Designing a minibinder against a mycobacterial DUF3263 protein

The target was a DUF3263 domain-containing protein from the Mycobacteriaceae, possibly just one domain of it.

Target sequence: MLLQERETTMHLDWYDRGILTFVLGCATGAEPSNDASLAQFGITTPRVMRRFDAVLDAVRSHQFPLDDADLTLVHQAVDYRDHMPRTG

Its site included a loop at Met10 to Asp13, helical Trp14 to Arg17, a stretch from Leu38 to Thr44, and a helical face bearing Arg47, Arg50, Arg51, Ala54, Val55 and Ala58, with Phe64 beyond. The 93-residue binder met this surface mainly through its third, fourth and fifth helices.

Starting binder: GFSKKEKELLYDLFVELMEALSEITDENEEEGIKKLVKIVKKFAKKEKISPLDILDKMFFLGYEEGSSMNEAMDNMSDKKKKLIIKLFKALDQ

All structures and outcomes here were computed, and none was tested in the laboratory. Each trial made one or two swaps in the running best, initially the starting binder, and was compared with it.

Trial 1 made p.Asp92Gln in helix 5, where the aspartate only grazed target Leu38, Gly42 and Thr44. The result was a predicted gain, and the variant became the running best. Gln92 rested against target Thr44, probably helped by its greater reach and neutral tip.

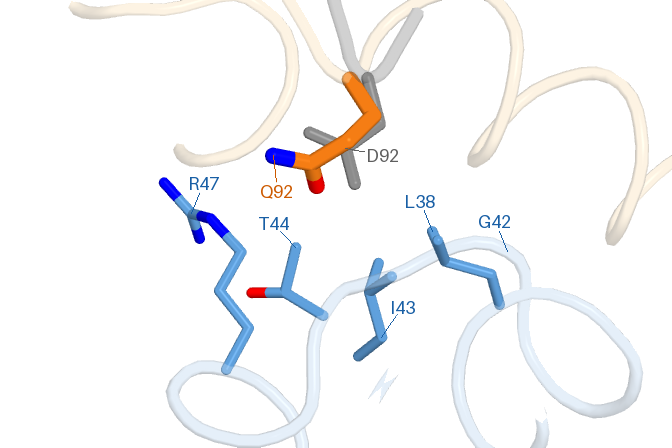
The p.Asp92Gln swap near target Leu38, Gly42 and Thr44, with the old side chain gray, the new one orange and target residues blue. Dashes in these pictures mark polar contacts in a single prediction; the text counts only contacts that most of the models share.

Trial 2 paired p.Met73Phe with p.Asp74Glu in helix 4. Met73 lay against target Trp14, while Asp74 hydrogen-bonded to target His11 and the Trp14 backbone and formed a salt bridge with Arg17. The variant scored level with the running best and was set aside. Phe73 made a backbone hydrogen bond to Trp14, and Glu74 lost the aspartate's hydrogen bonds but kept the salt bridge, so the changes may have balanced.

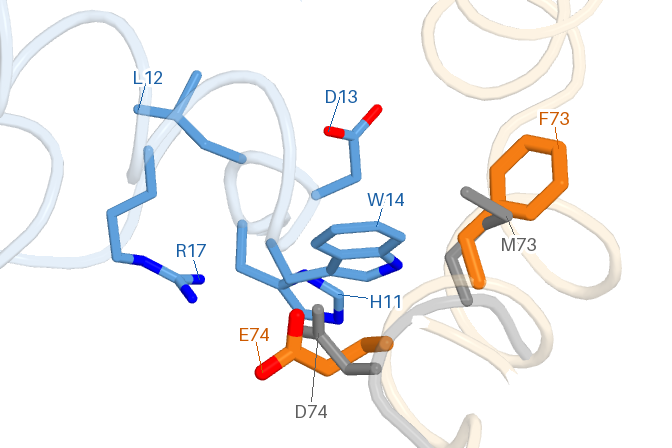
The p.Met73Phe and p.Asp74Glu swaps beside target His11, Trp14 and Arg17.

Trial 3 combined p.Leu52Ile, in helix 3 against target Arg47, with p.Gln92Ile, against target Thr44. A large predicted loss followed. Ile52 still met Arg47, but Ile92 only brushed target Leu38 and Gly42. Losing Thr44 may have mattered, though either swap could have been responsible.

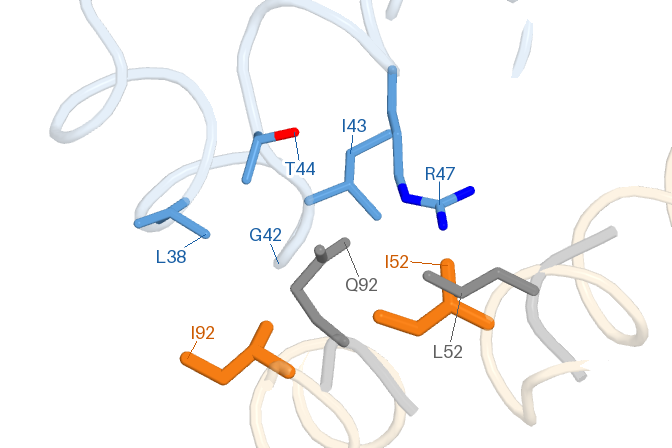
The p.Leu52Ile and p.Gln92Ile swaps near target Thr44 and Arg47.

Trial 4 made p.Lys81Leu and p.Lys89Gln in helix 5. Lys81 leaned on target Trp14, and Lys89 shared a backbone hydrogen bond with target Gly42. The variant was a far poorer predicted binder. It could not be placed reliably on the target, leaving the cost of removing each long, positive side chain unknown.

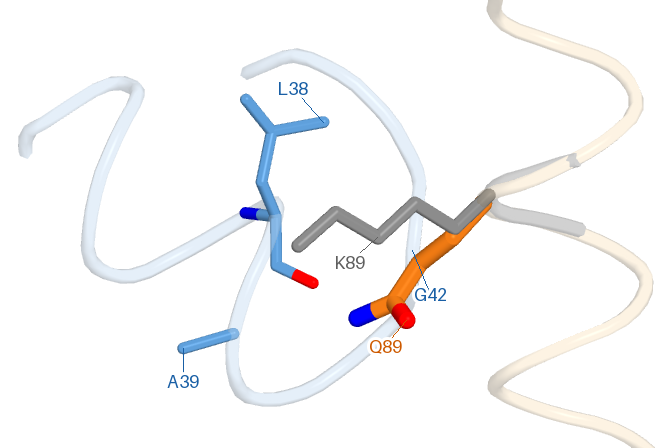
The p.Lys89Gln swap near target Leu38, Ala39 and Gly42, overlaid on the earlier design's pose.

Trial 5 made p.Gln92Ala, shortening the side chain that reached target Thr44. This was predicted to weaken binding. Ala92 scarcely met target Gly42 and missed Thr44, as aspartate and isoleucine largely had, suggesting that glutamine's reach was useful.

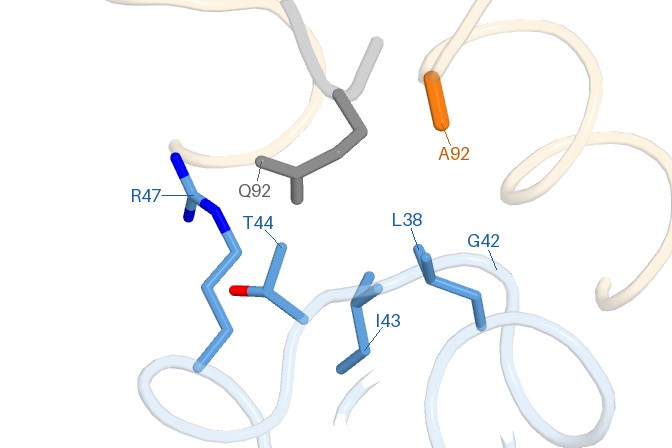
The p.Gln92Ala swap near target Gly42 and Thr44.

Trial 6 joined p.Tyr63His in helix 3 with p.Glu71Arg in helix 4. Tyr63 nestled against target Leu12 and Phe64 and hydrogen-bonded to Asp16 and the Asp13 backbone; Glu71 just skimmed target His11. The pair scored far below the running best. His63 kept the Asp16 bond but traded its other partners for target Ala58, and Arg71 found no lasting contact. The smaller ring perhaps filled the site poorly, although its effect was not isolated.

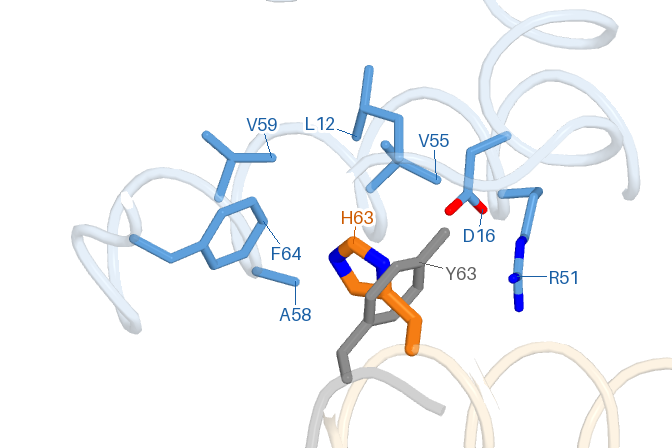
The p.Tyr63His swap among target Leu12, Asp16, Ala58 and Phe64.

Trial 7 introduced p.Ile84Tyr in helix 5, where isoleucine touched target Trp14. The outcome was a predicted loss. Tyr84 also touched Trp14, but binder Lys89 lost its backbone bond to target Gly42, so the bulkier ring may have shifted the helix.

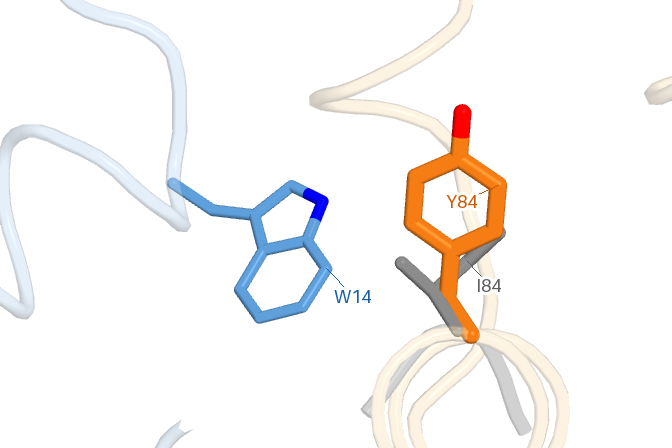
The p.Ile84Tyr swap beside target Trp14.

Trial 8 combined p.Tyr63His with p.Ile85Met in helix 5. Tyr63 reached target Leu12, Asp13, Asp16 and Phe64, while Ile85 sat against target Trp14, Gln40 and Phe41. Predicted binding was far weaker, and no dependable arrangement of the complex emerged. Histidine had now appeared in two large losses, but never alone.

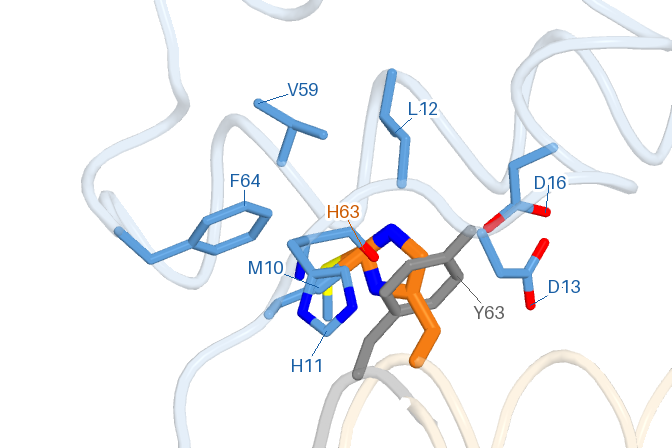
The p.Tyr63His swap near target Leu12, Asp13, Asp16 and Phe64.

Trial 9 made p.Phe59Glu in helix 3 and p.Asn70Glu in helix 4. Phe59 covered target Asp13 and Tyr15; Asn70 touched Asp13 and hydrogen-bonded to the target's His11 backbone. The variant scored far below the running best, with its position unresolved. Added negative charge near Asp13 plausibly caused repulsion, and an aromatic contact was also given up.

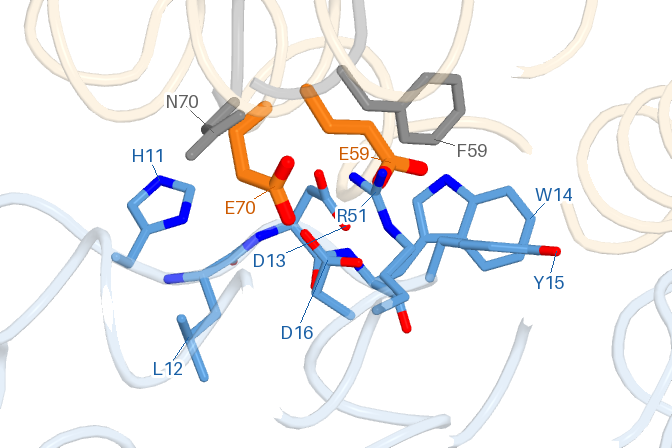
The p.Phe59Glu and p.Asn70Glu swaps near target His11, Asp13 and Tyr15, overlaid on the earlier design's pose.

Trial 10 paired p.Phe60Tyr, in helix 3 against target Arg51, Ala54 and Val55, with p.Lys89Arg, against target Gly42. Predicted binding was essentially unchanged, and neither swap was kept. Tyr60 retained only Ala54, while Arg89 reproduced the lysine's contacts. The phenylalanine's broader packing was apparently dispensable.

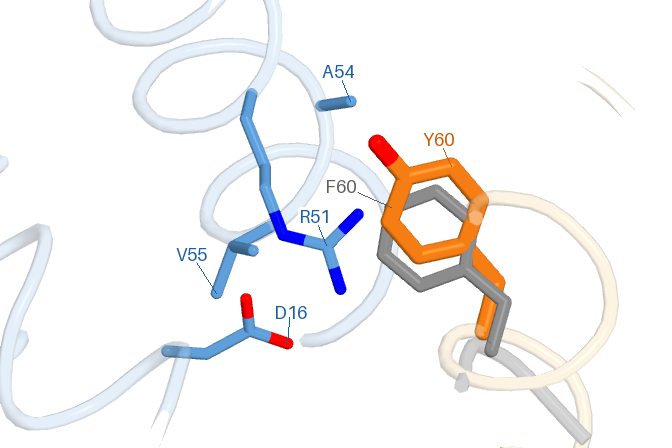
The p.Phe60Tyr swap near target Arg51, Ala54 and Val55.

Trial 11 combined p.Met76Ile, in a loop touching target Trp14, with p.Lys89Arg, again at target Gly42. The result was a tie, so the running best stood. Ile76 drew back from Trp14, while Arg89 kept the backbone bond and added target Leu38. Arginine seemed an adequate stand-in, as might be expected for a bond made by the main chain.

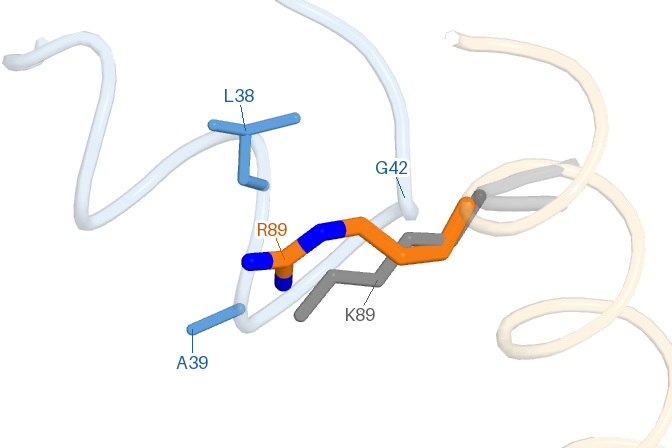
The p.Lys89Arg swap beside target Leu38, Ala39 and Gly42.

Trial 12 made p.Tyr63Arg, replacing the ring that contacted target Leu12, Asp13, Asp16 and Phe64. The variant was a poorer predicted binder. Arg63 formed a salt bridge with Asp16, but abandoned the hydrophobic partners and approached the target's positive Arg51. Those costs probably outweighed the new ion pair.

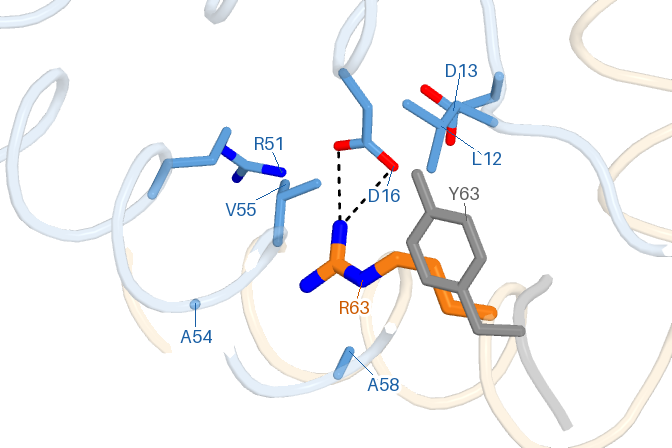
The p.Tyr63Arg swap near target Leu12, Asp16 and Arg51.

Trial 13 made p.Leu52Lys and p.Ile84Arg, at residues resting on target Arg47 and Trp14, respectively. They brought a large predicted loss and no trustworthy model of the complex. Lysine might have repelled Arg47, or arginine might have fitted badly beside Trp14; the trial could not distinguish these explanations.

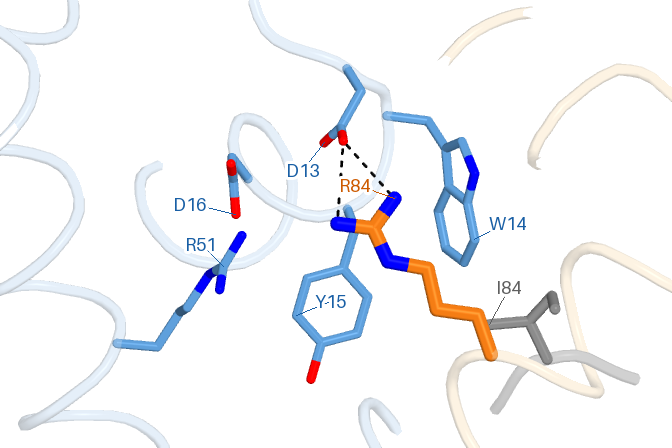
The p.Ile84Arg swap near target Trp14 and Tyr15.

Trial 14 introduced p.Ile85Leu, where isoleucine met target Trp14, Gln40 and Phe41. The swap was predicted to weaken binding. Leu85 exchanged Gln40 for target Tyr15, while binder Met76 left Trp14 and binder Lys89 lost its Gly42 bond. Because these side chains are isomers, shape probably mattered more than hydrophobicity.

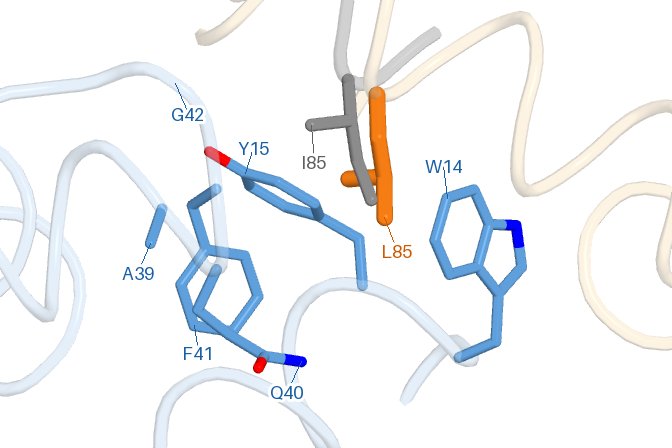
The p.Ile85Leu swap among target Trp14, Tyr15, Gln40 and Phe41.

Trial 15 made p.Tyr63Ile, at the ring lying against target Leu12 and Phe64 and bonded to Asp13 and Asp16. It scored below the running best. Ile63 touched only target Val55, apparently too short to reach the tyrosine's partners and lacking a hydroxyl to bond with them.

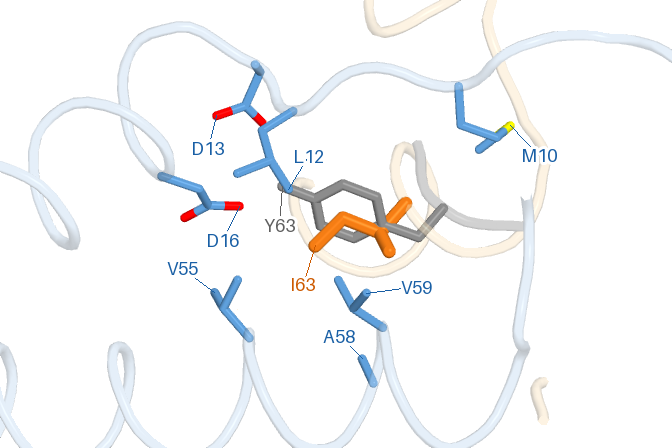
The p.Tyr63Ile swap near target Leu12, Asp16 and Val55.

Trial 16 paired p.Phe59Tyr, against target Asp13 and Tyr15, with p.Met73Tyr, against target Trp14. The variant was a much poorer predicted binder, and its placement was uncertain. Phenylalanine at binder position 73 had been tolerated in trial 2, so an added hydroxyl at either position may have been hard to accommodate.

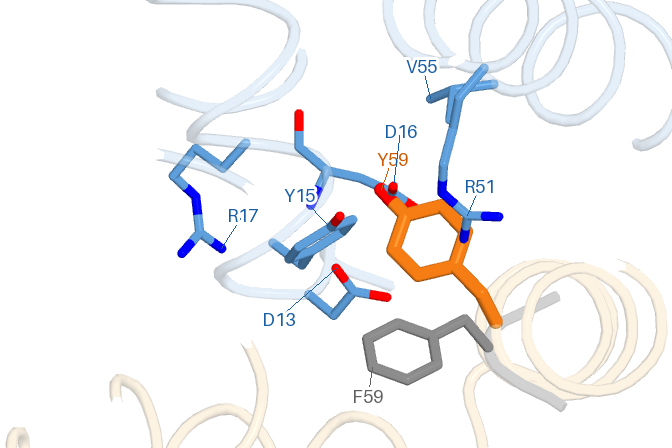
The p.Phe59Tyr swap near target Asp13 and Tyr15, overlaid on the earlier design's pose.

Trial 17 combined p.Gly62Lys in helix 3 with p.Phe88Gln in helix 5. Gly62 hardly reached target Met10, and Phe88 lay over target Tyr15, Gly42 and Ile43. The pair was predicted to strengthen binding and joined Gln92 in the running best. Lys62 formed salt bridges with target Asp13 and Asp16 and bonded to the His11 backbone. Gln88 stayed against Gly42 and Ile43 while hydrogen-bonding to Tyr15 and the target's Phe41 backbone. Both supplied complementary polar groups, so neither could be credited alone.

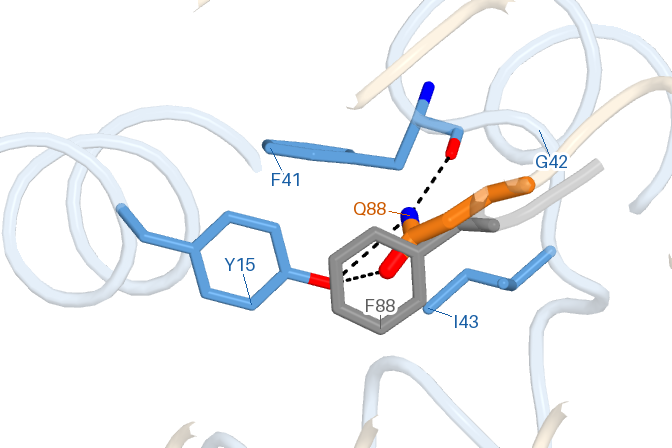
The p.Phe88Gln swap among target Tyr15, Phe41, Gly42 and Ile43.

Trial 18 made p.Phe60Ile and p.Tyr63Leu. Phe60 now touched target Arg51, Ala54 and Ala58; Tyr63 touched target Met10, Ala58 and Phe64 and bonded to Asp16 and His62. The variant scored about level and was not retained. Ile60 met Ala54, and Leu63 spread over Ala54, Val55 and Ala58. This packing, or binder Lys62 already engaging Asp16, may have made the tyrosine less necessary.

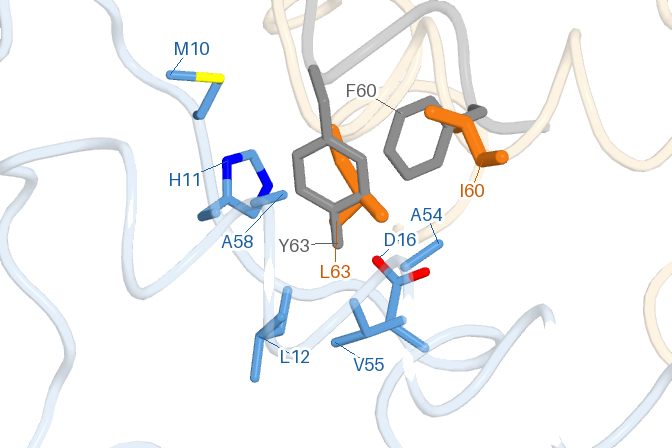
The p.Phe60Ile and p.Tyr63Leu swaps near target Ala54, Val55 and Ala58.

Trial 19 paired p.Phe60Asp, against target Arg51, Ala54 and Ala58, with p.Glu65Met, at a loop position without a persistent target contact. The outcome was a predicted gain, and both swaps were kept. Asp60 formed salt bridges with target Arg50 and Arg51, while Met65 stayed clear of the target. Charge pairing was the likelier explanation, although an indirect effect of the methionine could not be excluded.

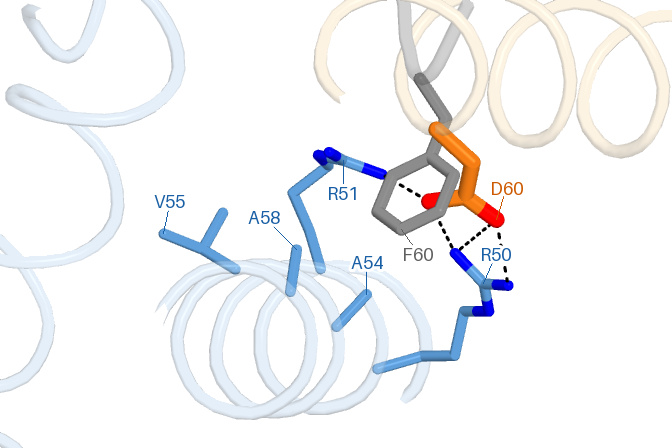
The p.Phe60Asp swap near target Arg50, Arg51 and Ala54.

This variant was the overall best. Carrying p.Phe60Asp, p.Gly62Lys, p.Glu65Met, p.Phe88Gln and p.Asp92Gln, it scored far above the starting binder and had a confidently modelled interface.

Final binder: GFSKKEKELLYDLFVELMEALSEITDENEEEGIKKLVKIVKKFAKKEKISPLDILDKMFDLKYEMGSSMNEAMDNMSDKKKKLIIKLQKALQQ

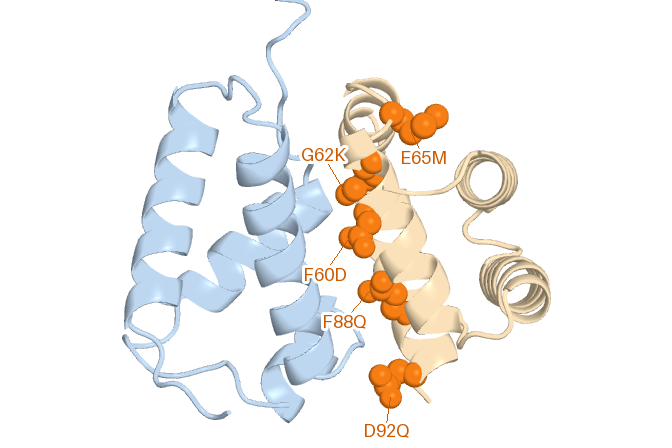
The final complex, with the target pale blue, the binder pale orange and side chains that differ from the start as orange spheres.

The predictions favored matching each charged patch on the target. Binder Asp53 and Asp60 faced the target's Arg47, Arg50 and Arg51, binder Asp74 paired with target Arg17, and binder Lys62 met target Asp13 and Asp16. Between these patches they favored close packing: binder Met73, Met76, Lys81, Ile84 and Ile85 around target Trp14, Phe59 against target Tyr15, and Leu52 against target Ile43 and Arg47. Binder Tyr63 combined packing with a hydrogen bond to target Asp16, although leucine was tolerated in one later pairing. Along the target's Leu38 to Thr44 stretch, glutamines at binder positions 88 and 92 were preferred, with lysine or arginine at 89.

Among single swaps, the predictions disfavored arginine or isoleucine at binder position 63, tyrosine at 84, leucine at 85 and alanine at 92. Less certainly, since the evidence came from paired swaps, they argued against histidine at 63, replacing Phe59, and placing acids near target Asp13 or a lysine beside target Arg47.